# Editing a minibinder against a cupin family protein

The binder covers a largely hydrophobic face of β-strands on its target, a quercetin dioxygenase-like cupin family protein from Mycobacteriales. In the 67-residue starting design, the first strand lies along one edge of this face and a helix lies across it.

Target sequence: MRKRHQVLLALSAAIGLSLTPLTASATPSTGVHGEILGQVAFGGKDYVLRQITIDPGGSTGWHFHDGTLYAAVVAGTLSHYRSDCTVDGIYQTGNTLIEPSGSGNIHIGNNSQTTPMVLMVVYVNPTGSPLSEDAAPPNCQLPG

Starting binder sequence: MFTMRLVFPRDWDLDFVLDFLRWIVEHVFPGYDADVEIEVDEDGNVVYDIDFEPRPPGSPRKFRYRR

Here is the predicted structure of the unmutated complex.
Amino acid sequence: MRKRHQVLLALSAAIGLSLTPLTASATPSTGVHGEILGQVAFGGKDYVLRQITIDPGGSTGWHFHDGTLYAAVVAGTLSHYRSDCTVDGIYQTGNTLIEPSGSGNIHIGNNSQTTPMVLMVVYVNPTGSPLSEDAAPPNCQLPG
Amino acid sequence: MFTMRLVFPRDWDLDFVLDFLRWIVEHVFPGYDADVEIEVDEDGNVVYDIDFEPRPPGSPRKFRYRR
Repeated sequence: MRKRHQVLLALSAAIGLSLTPLTASATPSTGVHGEILGQVAFGGKDYVLRQITIDPGGSTGWHFHDGTLYAAVVAGTLSHYRSDCTVDGIYQTGNTLIEPSGSGNIHIGNNSQTTPMVLMVVYVNPTGSPLSEDAAPPNCQLPG
Repeated sequence: MFTMRLVFPRDWDLDFVLDFLRWIVEHVFPGYDADVEIEVDEDGNVVYDIDFEPRPPGSPRKFRYRR
């Protein structure tokens, strides 16, 4: 009786619990708002122009894109970090950045300032891909 | 030979938007020239209609706009 129940619980624990998300929960965005300003499908790709606003203290969360992303800072300042938690850049109004594609290029953008920041972004994605994919935080700590 | 329509809020700086679009054409559509027509819609938004034409090899890049 006990051995059968313990075996069933162990099998459930081994199978069921190992099927639950480990510690790899996606990092949700905070204070991020988006508006699509235009888009076109051409040559097997989706080209999407989007305005992104990040509230003071807001964050995109850790994520990646299935295609290359081209951005300009319209207002405010973007603190941008790579998957190893090193600084990619502190981008001021008027600066541009390019985010490479793929799950090997997980990154995060934060607004540590007291005013909203605004990005103008062009996604160059394979047709039908989502604009971004949430990712678990990397095993490192952001500076500061 | 394709077109893209972009709709921006009225309060965005025209020169900033045009500089960004020029940068986009250069990096995203390097084989194309762009011709931009700018209009204001019924809601006061600024509409950018962009015609992309294949650029002849060896030709200088062309980016034109008109209102």

Every structure here is computed, and every statement about binding is a prediction from those structures, with no measurement behind it. Each trial edits the binder and is compared with the running best, initially the starting design.

## Trial 1: W12I

Binder W12, in the loop before the helix, rests against target Q51, V74, V118 and M120. Replacing it with isoleucine is predicted to boost binding, and W12I enters the running best. I12 only grazes target Q51, but binder F16 gains target A72 and V73, and binder F2 gains target V40. Removing the bulky indole may let the helix settle differently.

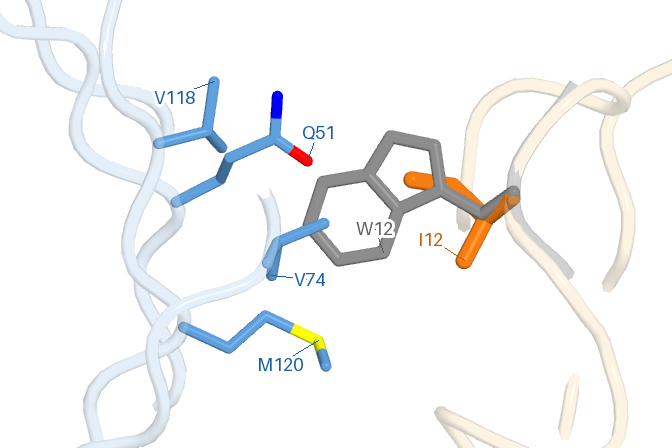
W12I beside target Q51, V74, V118 and M120, with the old side chain gray, the new one orange and target residues blue. Only one of the repeated predictions is pictured each time, with dashes for its possible hydrogen bonds; only those that persist from model to model count as bonds in the text.

## Trial 2: L6V

Binder L6, on the first strand, contacts target G38 and L49. With valine there, predicted binding is essentially unchanged, and the edit is set aside. V6 keeps these partners and adds target L37, so a shorter hydrophobic side chain appears sufficient.

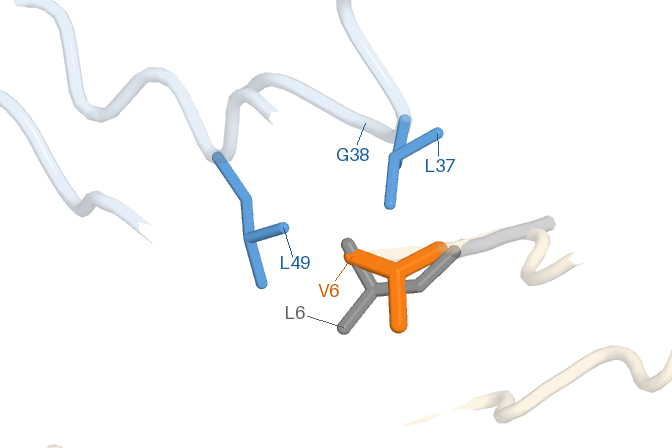
L6V with target L37, G38 and L49.

## Trial 3: M4F and F20Y

Binder M4 lies on target Q39 and V40, while F20, in the helix, sits against target A71, A72, M120 and V122. The variant carrying M4F and F20Y ranks about level with the running best, which stands. F4 adds target Y47. Y20 keeps the ring's packing and hydrogen-bonds to the backbone of target Y70, M120 and V122. The two edits could each be neutral, or could offset one another.

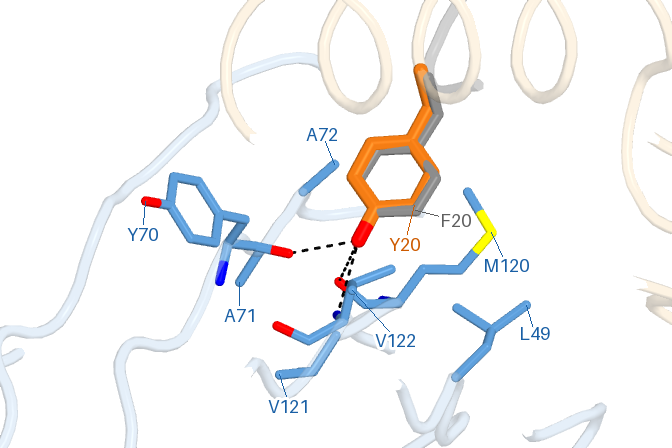
F20Y among target L49, Y70, A71, A72, M120, V121 and V122.

## Trial 4: M4F

Phenylalanine now replaces binder M4, the partner of target Q39 and V40, without an accompanying edit. Predicted binding is much weaker, and the variant is dropped. F4 reaches target G38 and Y47 as well, but binder F2 loses target V40, F16 loses target G94 and F20 loses target A71. The rigid ring may displace the binder in this setting. Comparison with trial 3 suggests that F20Y compensates for it.

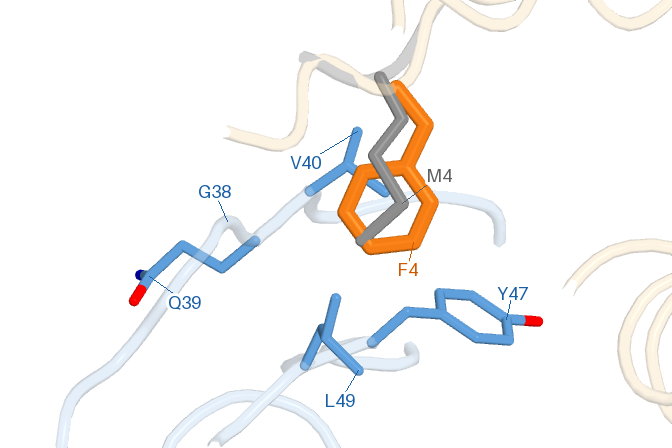
M4F beside target G38, Q39, V40, Y47 and L49.

## Trial 5: M4Q

Glutamine, similar in length but polar, takes the place of binder M4 over target Q39 and V40. The edit is predicted to diminish binding sharply and is rejected. Q4 makes only faint contact with target G38, Q39 and V40, and the backbone hydrogen bond between binder V7 and target L37 disappears. Hydrophobic packing at position 4 probably helps hold the strand down.

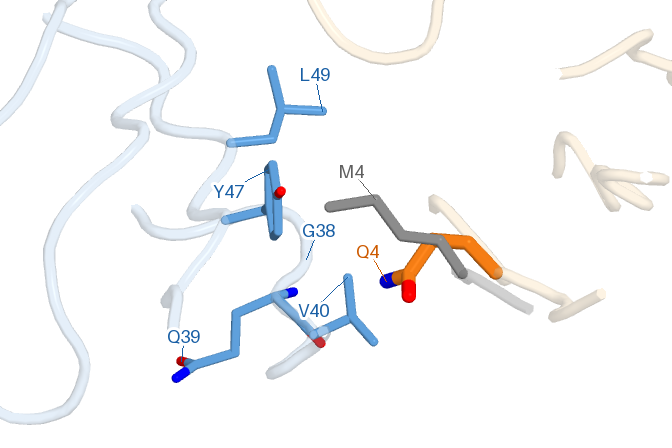
M4Q near target G38, Q39, V40, Y47 and L49.

## Trial 6: F20Y and E53I

F20Y, at the helix position facing target A71, A72, M120 and V122, is paired with E53I, on the binder's third strand, where glutamate has no steady target contact. This design is predicted to bind more tightly and becomes the running best. Y20 adds packing against target L49 and again hydrogen-bonds to the backbone of target Y70, M120 and V122, while I53 stays out of the interface. A hydroxyl that satisfies backbone groups within a hydrophobic patch is a plausible cause, although an indirect contribution from E53I cannot be excluded.

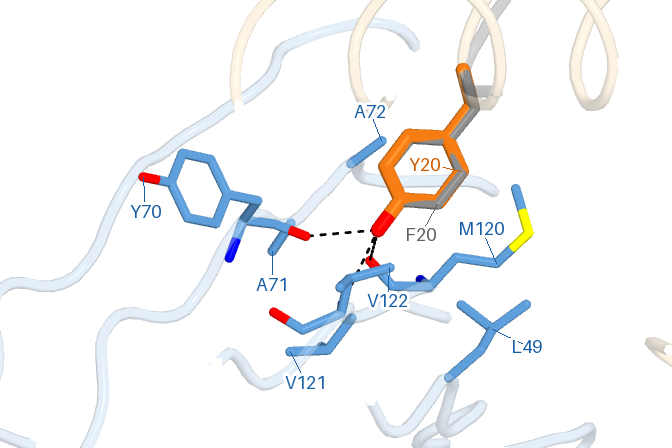
F20Y with target L49, Y70, A71, A72, M120, V121 and V122.

## Trial 7: M4F, L6V, F8V and R61Q

Three edits fall on the binder's first strand, where M4 contacts target Q39 and V40, L6 contacts target G38 and L49, and F8 contacts target L37, L49 and M120. The fourth, R61Q, alters a loop residue with no lasting target contact. Predicted binding is stronger, and all four are carried forward.

F4 extends to target G38 and Y47, V6 retains target L49, and V8 only brushes target L37 and M120. Binder P9 now meets target L37, while Q61 finds no steady partner. Smaller residues at 6 and 8 may let the strand accommodate the ring at 4, but no single edit can be credited.

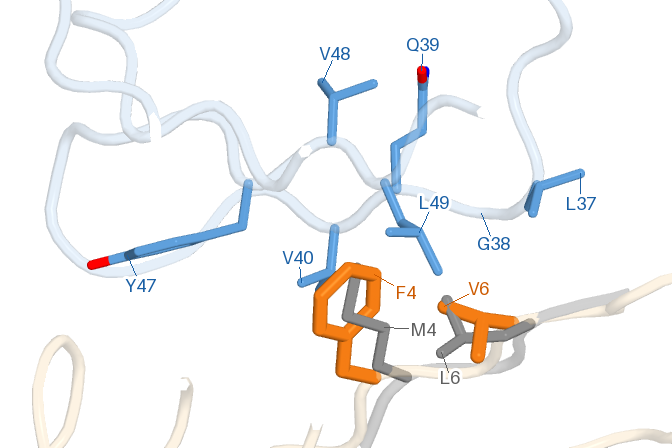
M4F and L6V along target L37, G38, Q39, V40, Y47, V48 and L49.

## Trial 8: V6Q and F29K

Binder V6 touches target L49, and F29, just after the helix, leans on target Y47. Changing them to glutamine and lysine gives a variant that ranks far worse and is discarded. The prediction cannot place it reliably on the target. Both edits put polar groups at hydrophobic contacts, and either or both could be responsible.

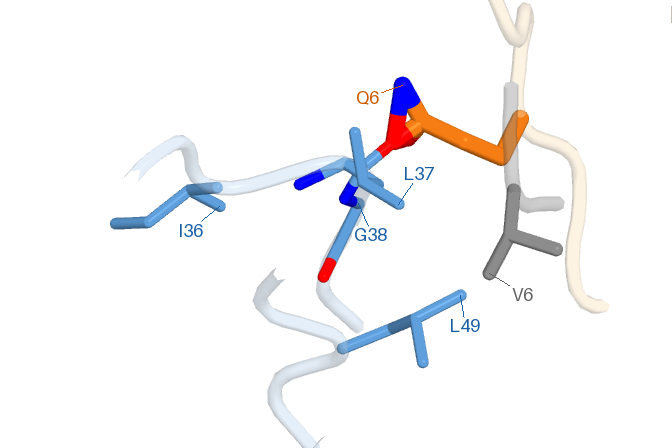
V6Q near target I36, L37, G38 and L49.

## Trial 9: I12Q and Y20R

In the running best, binder I12 contacts target V74 and M120, and Y20 combines ring packing with hydrogen bonds to the target backbone. Together, I12Q and Y20R are predicted to diminish binding greatly, and neither is kept. No dependable binding arrangement emerges. Burying a charge at position 20 is likely to be costly, though its effect cannot be separated from that of I12Q.

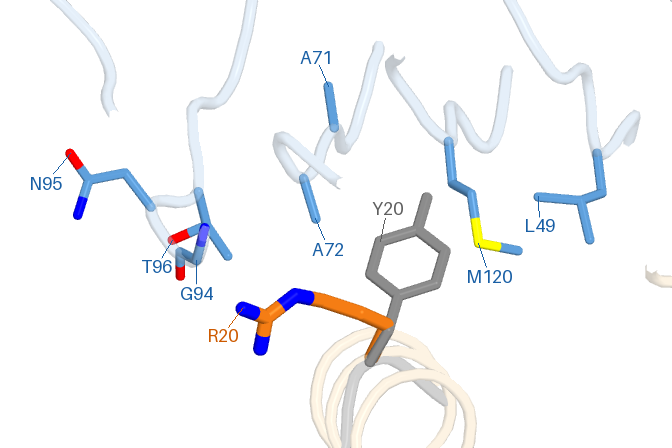
Y20R, with the variant superimposed on the earlier design's pose, near target L49, A71, A72, G94, N95, T96 and M120.

## Trial 10: V6S

Serine replaces binder V6, the neighbor of target L49. Predicted binding holds steady, and valine stays. S6 only skims target L37, G38 and L49, while binder F4 picks up the L49 contact. Position 6 thus seems to tolerate a small polar residue, perhaps because the nearby ring covers for it.

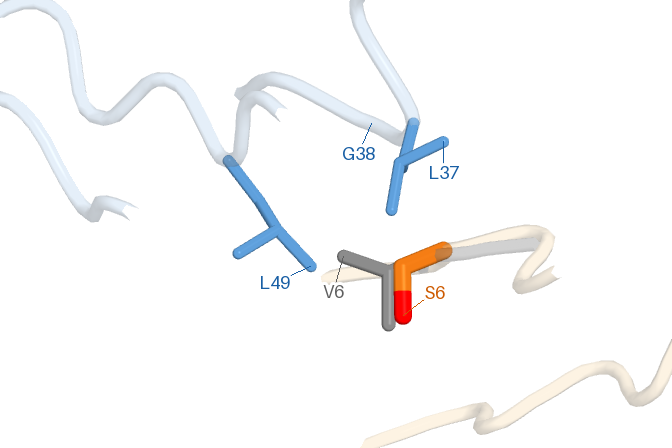
V6S beside target L37, G38 and L49.

## Trial 11: F2M and V17I

Binder F2 rests on target F42, and V17, in the helix, on target M120. The combination of F2M and V17I ranks about the same and is not adopted. M2 touches target V40 as well as F42, and I17 remains on target M120. These conservative swaps appear to preserve the hydrophobic packing.

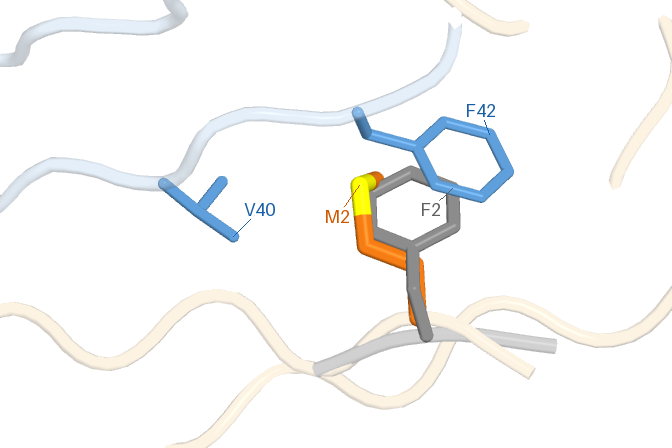
F2M with target V40 and F42.

## Trial 12: F2V

Binder F2, against target F42, is shortened to valine. There is little change in predicted binding, so the running best stands. V2 still reaches target F42, which binder F29 now contacts too. An aromatic ring seems unnecessary at this end of the strand.

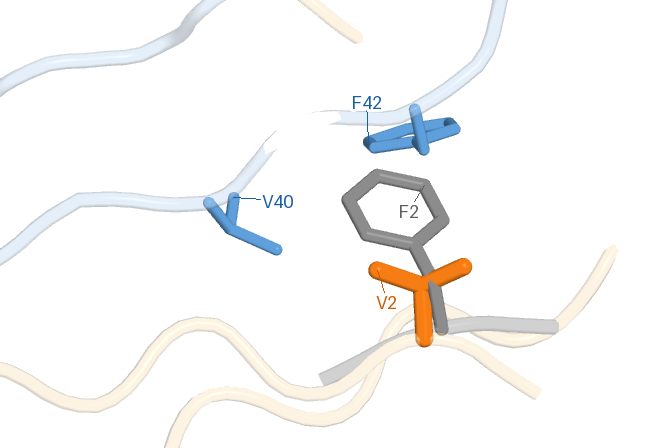
F2V next to target V40 and F42.

## Trial 13: F4M

Binder F4, spanning target G38, Q39, V40 and Y47, reverts to methionine. The variant is predicted to bind about as tightly, and F4 is retained. M4 gives up target Y47, while binder F2 regains target V40. The ring therefore appears dispensable for the gain in trial 7. The contacts do not clearly explain why phenylalanine is tolerated here yet costly in trial 4.

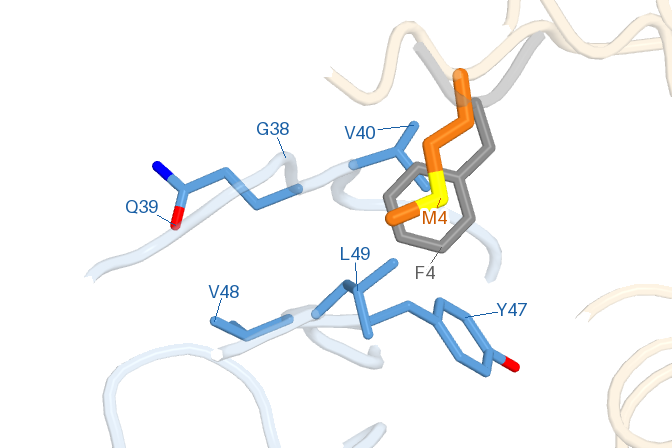
F4M with target G38, Q39, V40, Y47, V48 and L49.

## Trial 14: V28I

At the end of the helix, binder V28 sits against target Y47, Y70 and V124. Enlarging it to isoleucine leaves predicted binding much as it is, and the edit is not kept. I28 also reaches target V122, so there seems to be room for the extra carbon but little reward for it.

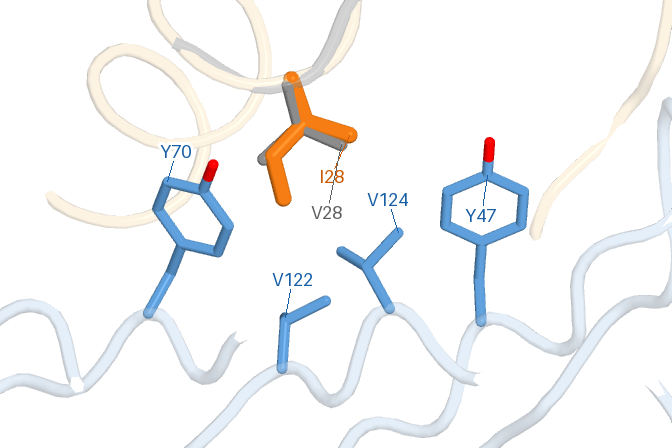
V28I among target Y47, Y70, V122 and V124.

## Trial 15: I12F and W23F

Binder I12 contacts target V74 and M120, and W23, in the helix, covers target Y70, T96 and I98. Phenylalanine at both positions ranks on a par with the running best, which is unchanged. F12 adds target Q51, and F23 keeps the tryptophan's partners. The smaller ring may suffice at 23, although the edits could mask each other.

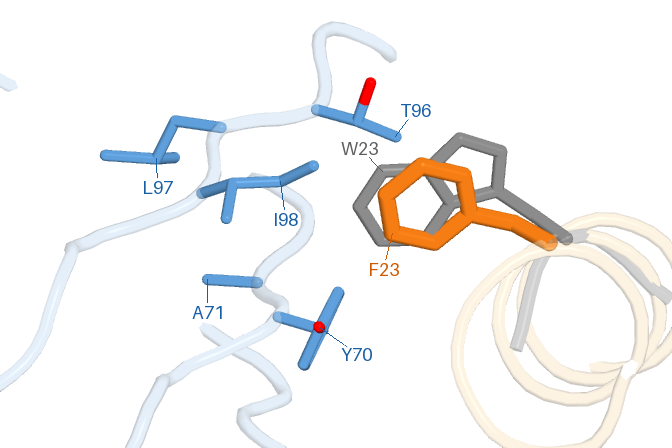
W23F with target Y70, A71, T96, L97 and I98.

## Trial 16: Y20H

Histidine replaces binder Y20, which packs against target L49, A71, A72, M120 and V122 and hydrogen-bonds to the backbone of target Y70, M120 and V122. The variant is predicted to bind far more weakly and is rejected. H20 retains the hydrogen bond to target M120 but loses the others, along with the packing on target L49 and V122. Its smaller, more polar ring probably neither fills the site nor reaches as deep as tyrosine.

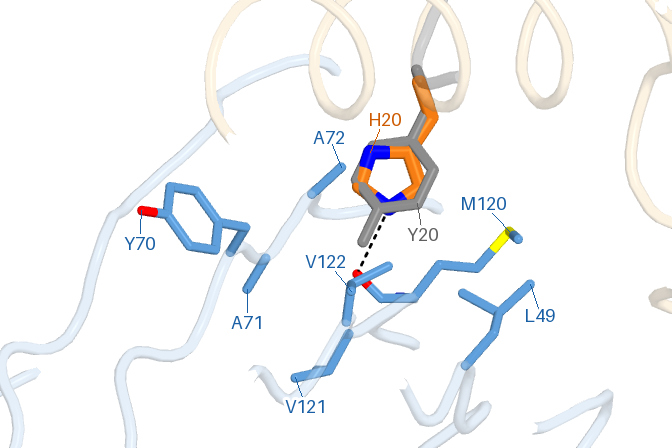
Y20H among target L49, Y70, A71, A72, M120, V121 and V122.

## Trial 17: H27D

Binder H27, late in the helix, lies against target Y70 and is changed to aspartate. Predicted binding barely moves, and histidine remains. D27 has only glancing contact with target Y70 and I98. Tolerance of a charge suggests that this position is peripheral.

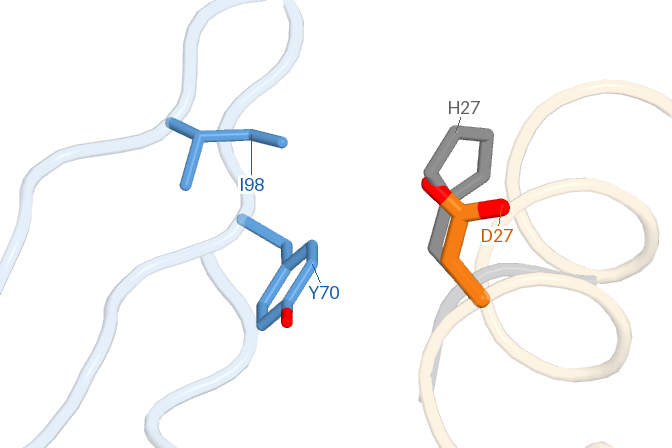
H27D near target Y70 and I98.

## Trial 18: F16L, Y20E, I24L and V28T

These edits run along the binder helix. F16 contacts target A72, V73 and V74; Y20 occupies the site beside target M120 and V122; I24 contacts target Y70 and V122; and V28 contacts target Y47, Y70 and V124. The variant ranks far worse and is dropped. Its placement on the target is too uncertain to assign contacts. A buried carboxylate at position 20 is a likely liability, but the other edits may contribute.

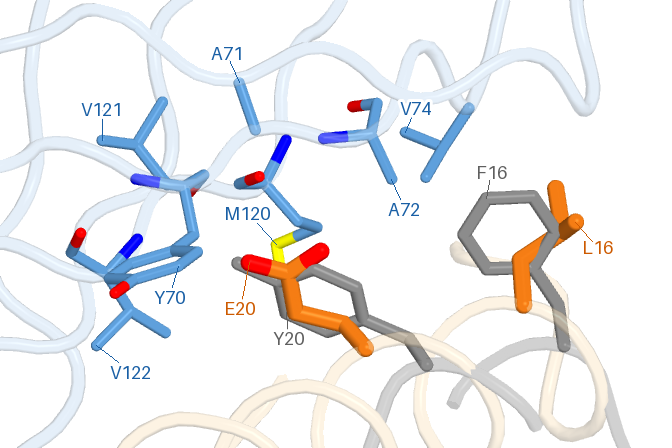
Y20E and F16L with target Y70, A71, A72, V74, M120, V121 and V122.

## The resulting design

The overall best is the design from trial 7, carrying M4F, L6V, F8V, W12I, F20Y, E53I and R61Q. It ranks far better than the starting design, and its interface is predicted with confidence.

Final binder sequence: MFTFRVVVPRDIDLDFVLDYLRWIVEHVFPGYDADVEIEVDEDGNVVYDIDFIPRPPGSPQKFRYRR

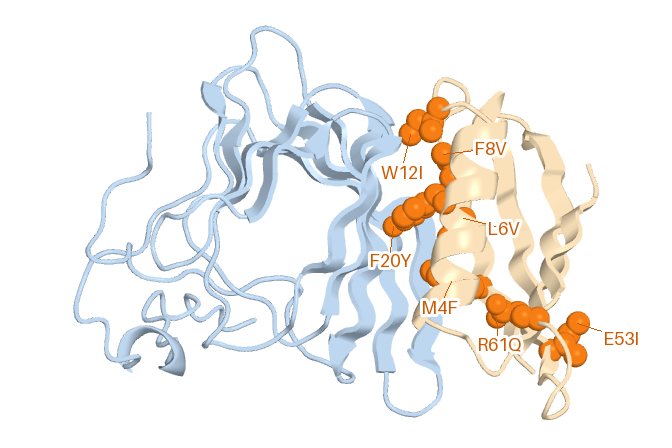
The whole final complex, with the target pale blue, the binder pale orange and side chains that differ from the start shown as orange spheres.

## What this target wants from a binder

The predictions favor a hydrophobic helix face centered on tyrosine at binder position 20, whose ring packs against target L49, A71, A72, M120 and V122 while it hydrogen-bonds to the target backbone. Histidine is a poor substitute, and both variants with a charge there rank far worse, though they carry other edits. Binder F16, W23, I24 and V28 complete this face, covering target A72 to V74, Y70, T96, I98, V122 and V124. At position 12, isoleucine is favored over tryptophan.

On the first strand, the predictions favor keeping the backbone hydrogen bond from binder V7 to target L37, with a hydrophobic residue at position 4 over target Q39 and V40. Methionine suits both settings examined, phenylalanine depends on the rest of the design, and glutamine is best avoided. The same caution applies to combining glutamine at 6 with lysine at 29.

Elsewhere the predictions are permissive: position 2 accepts several hydrophobic side chains, 6 accepts serine and 27 accepts aspartate. Additional contacts alone, as with V28I, need not strengthen predicted binding.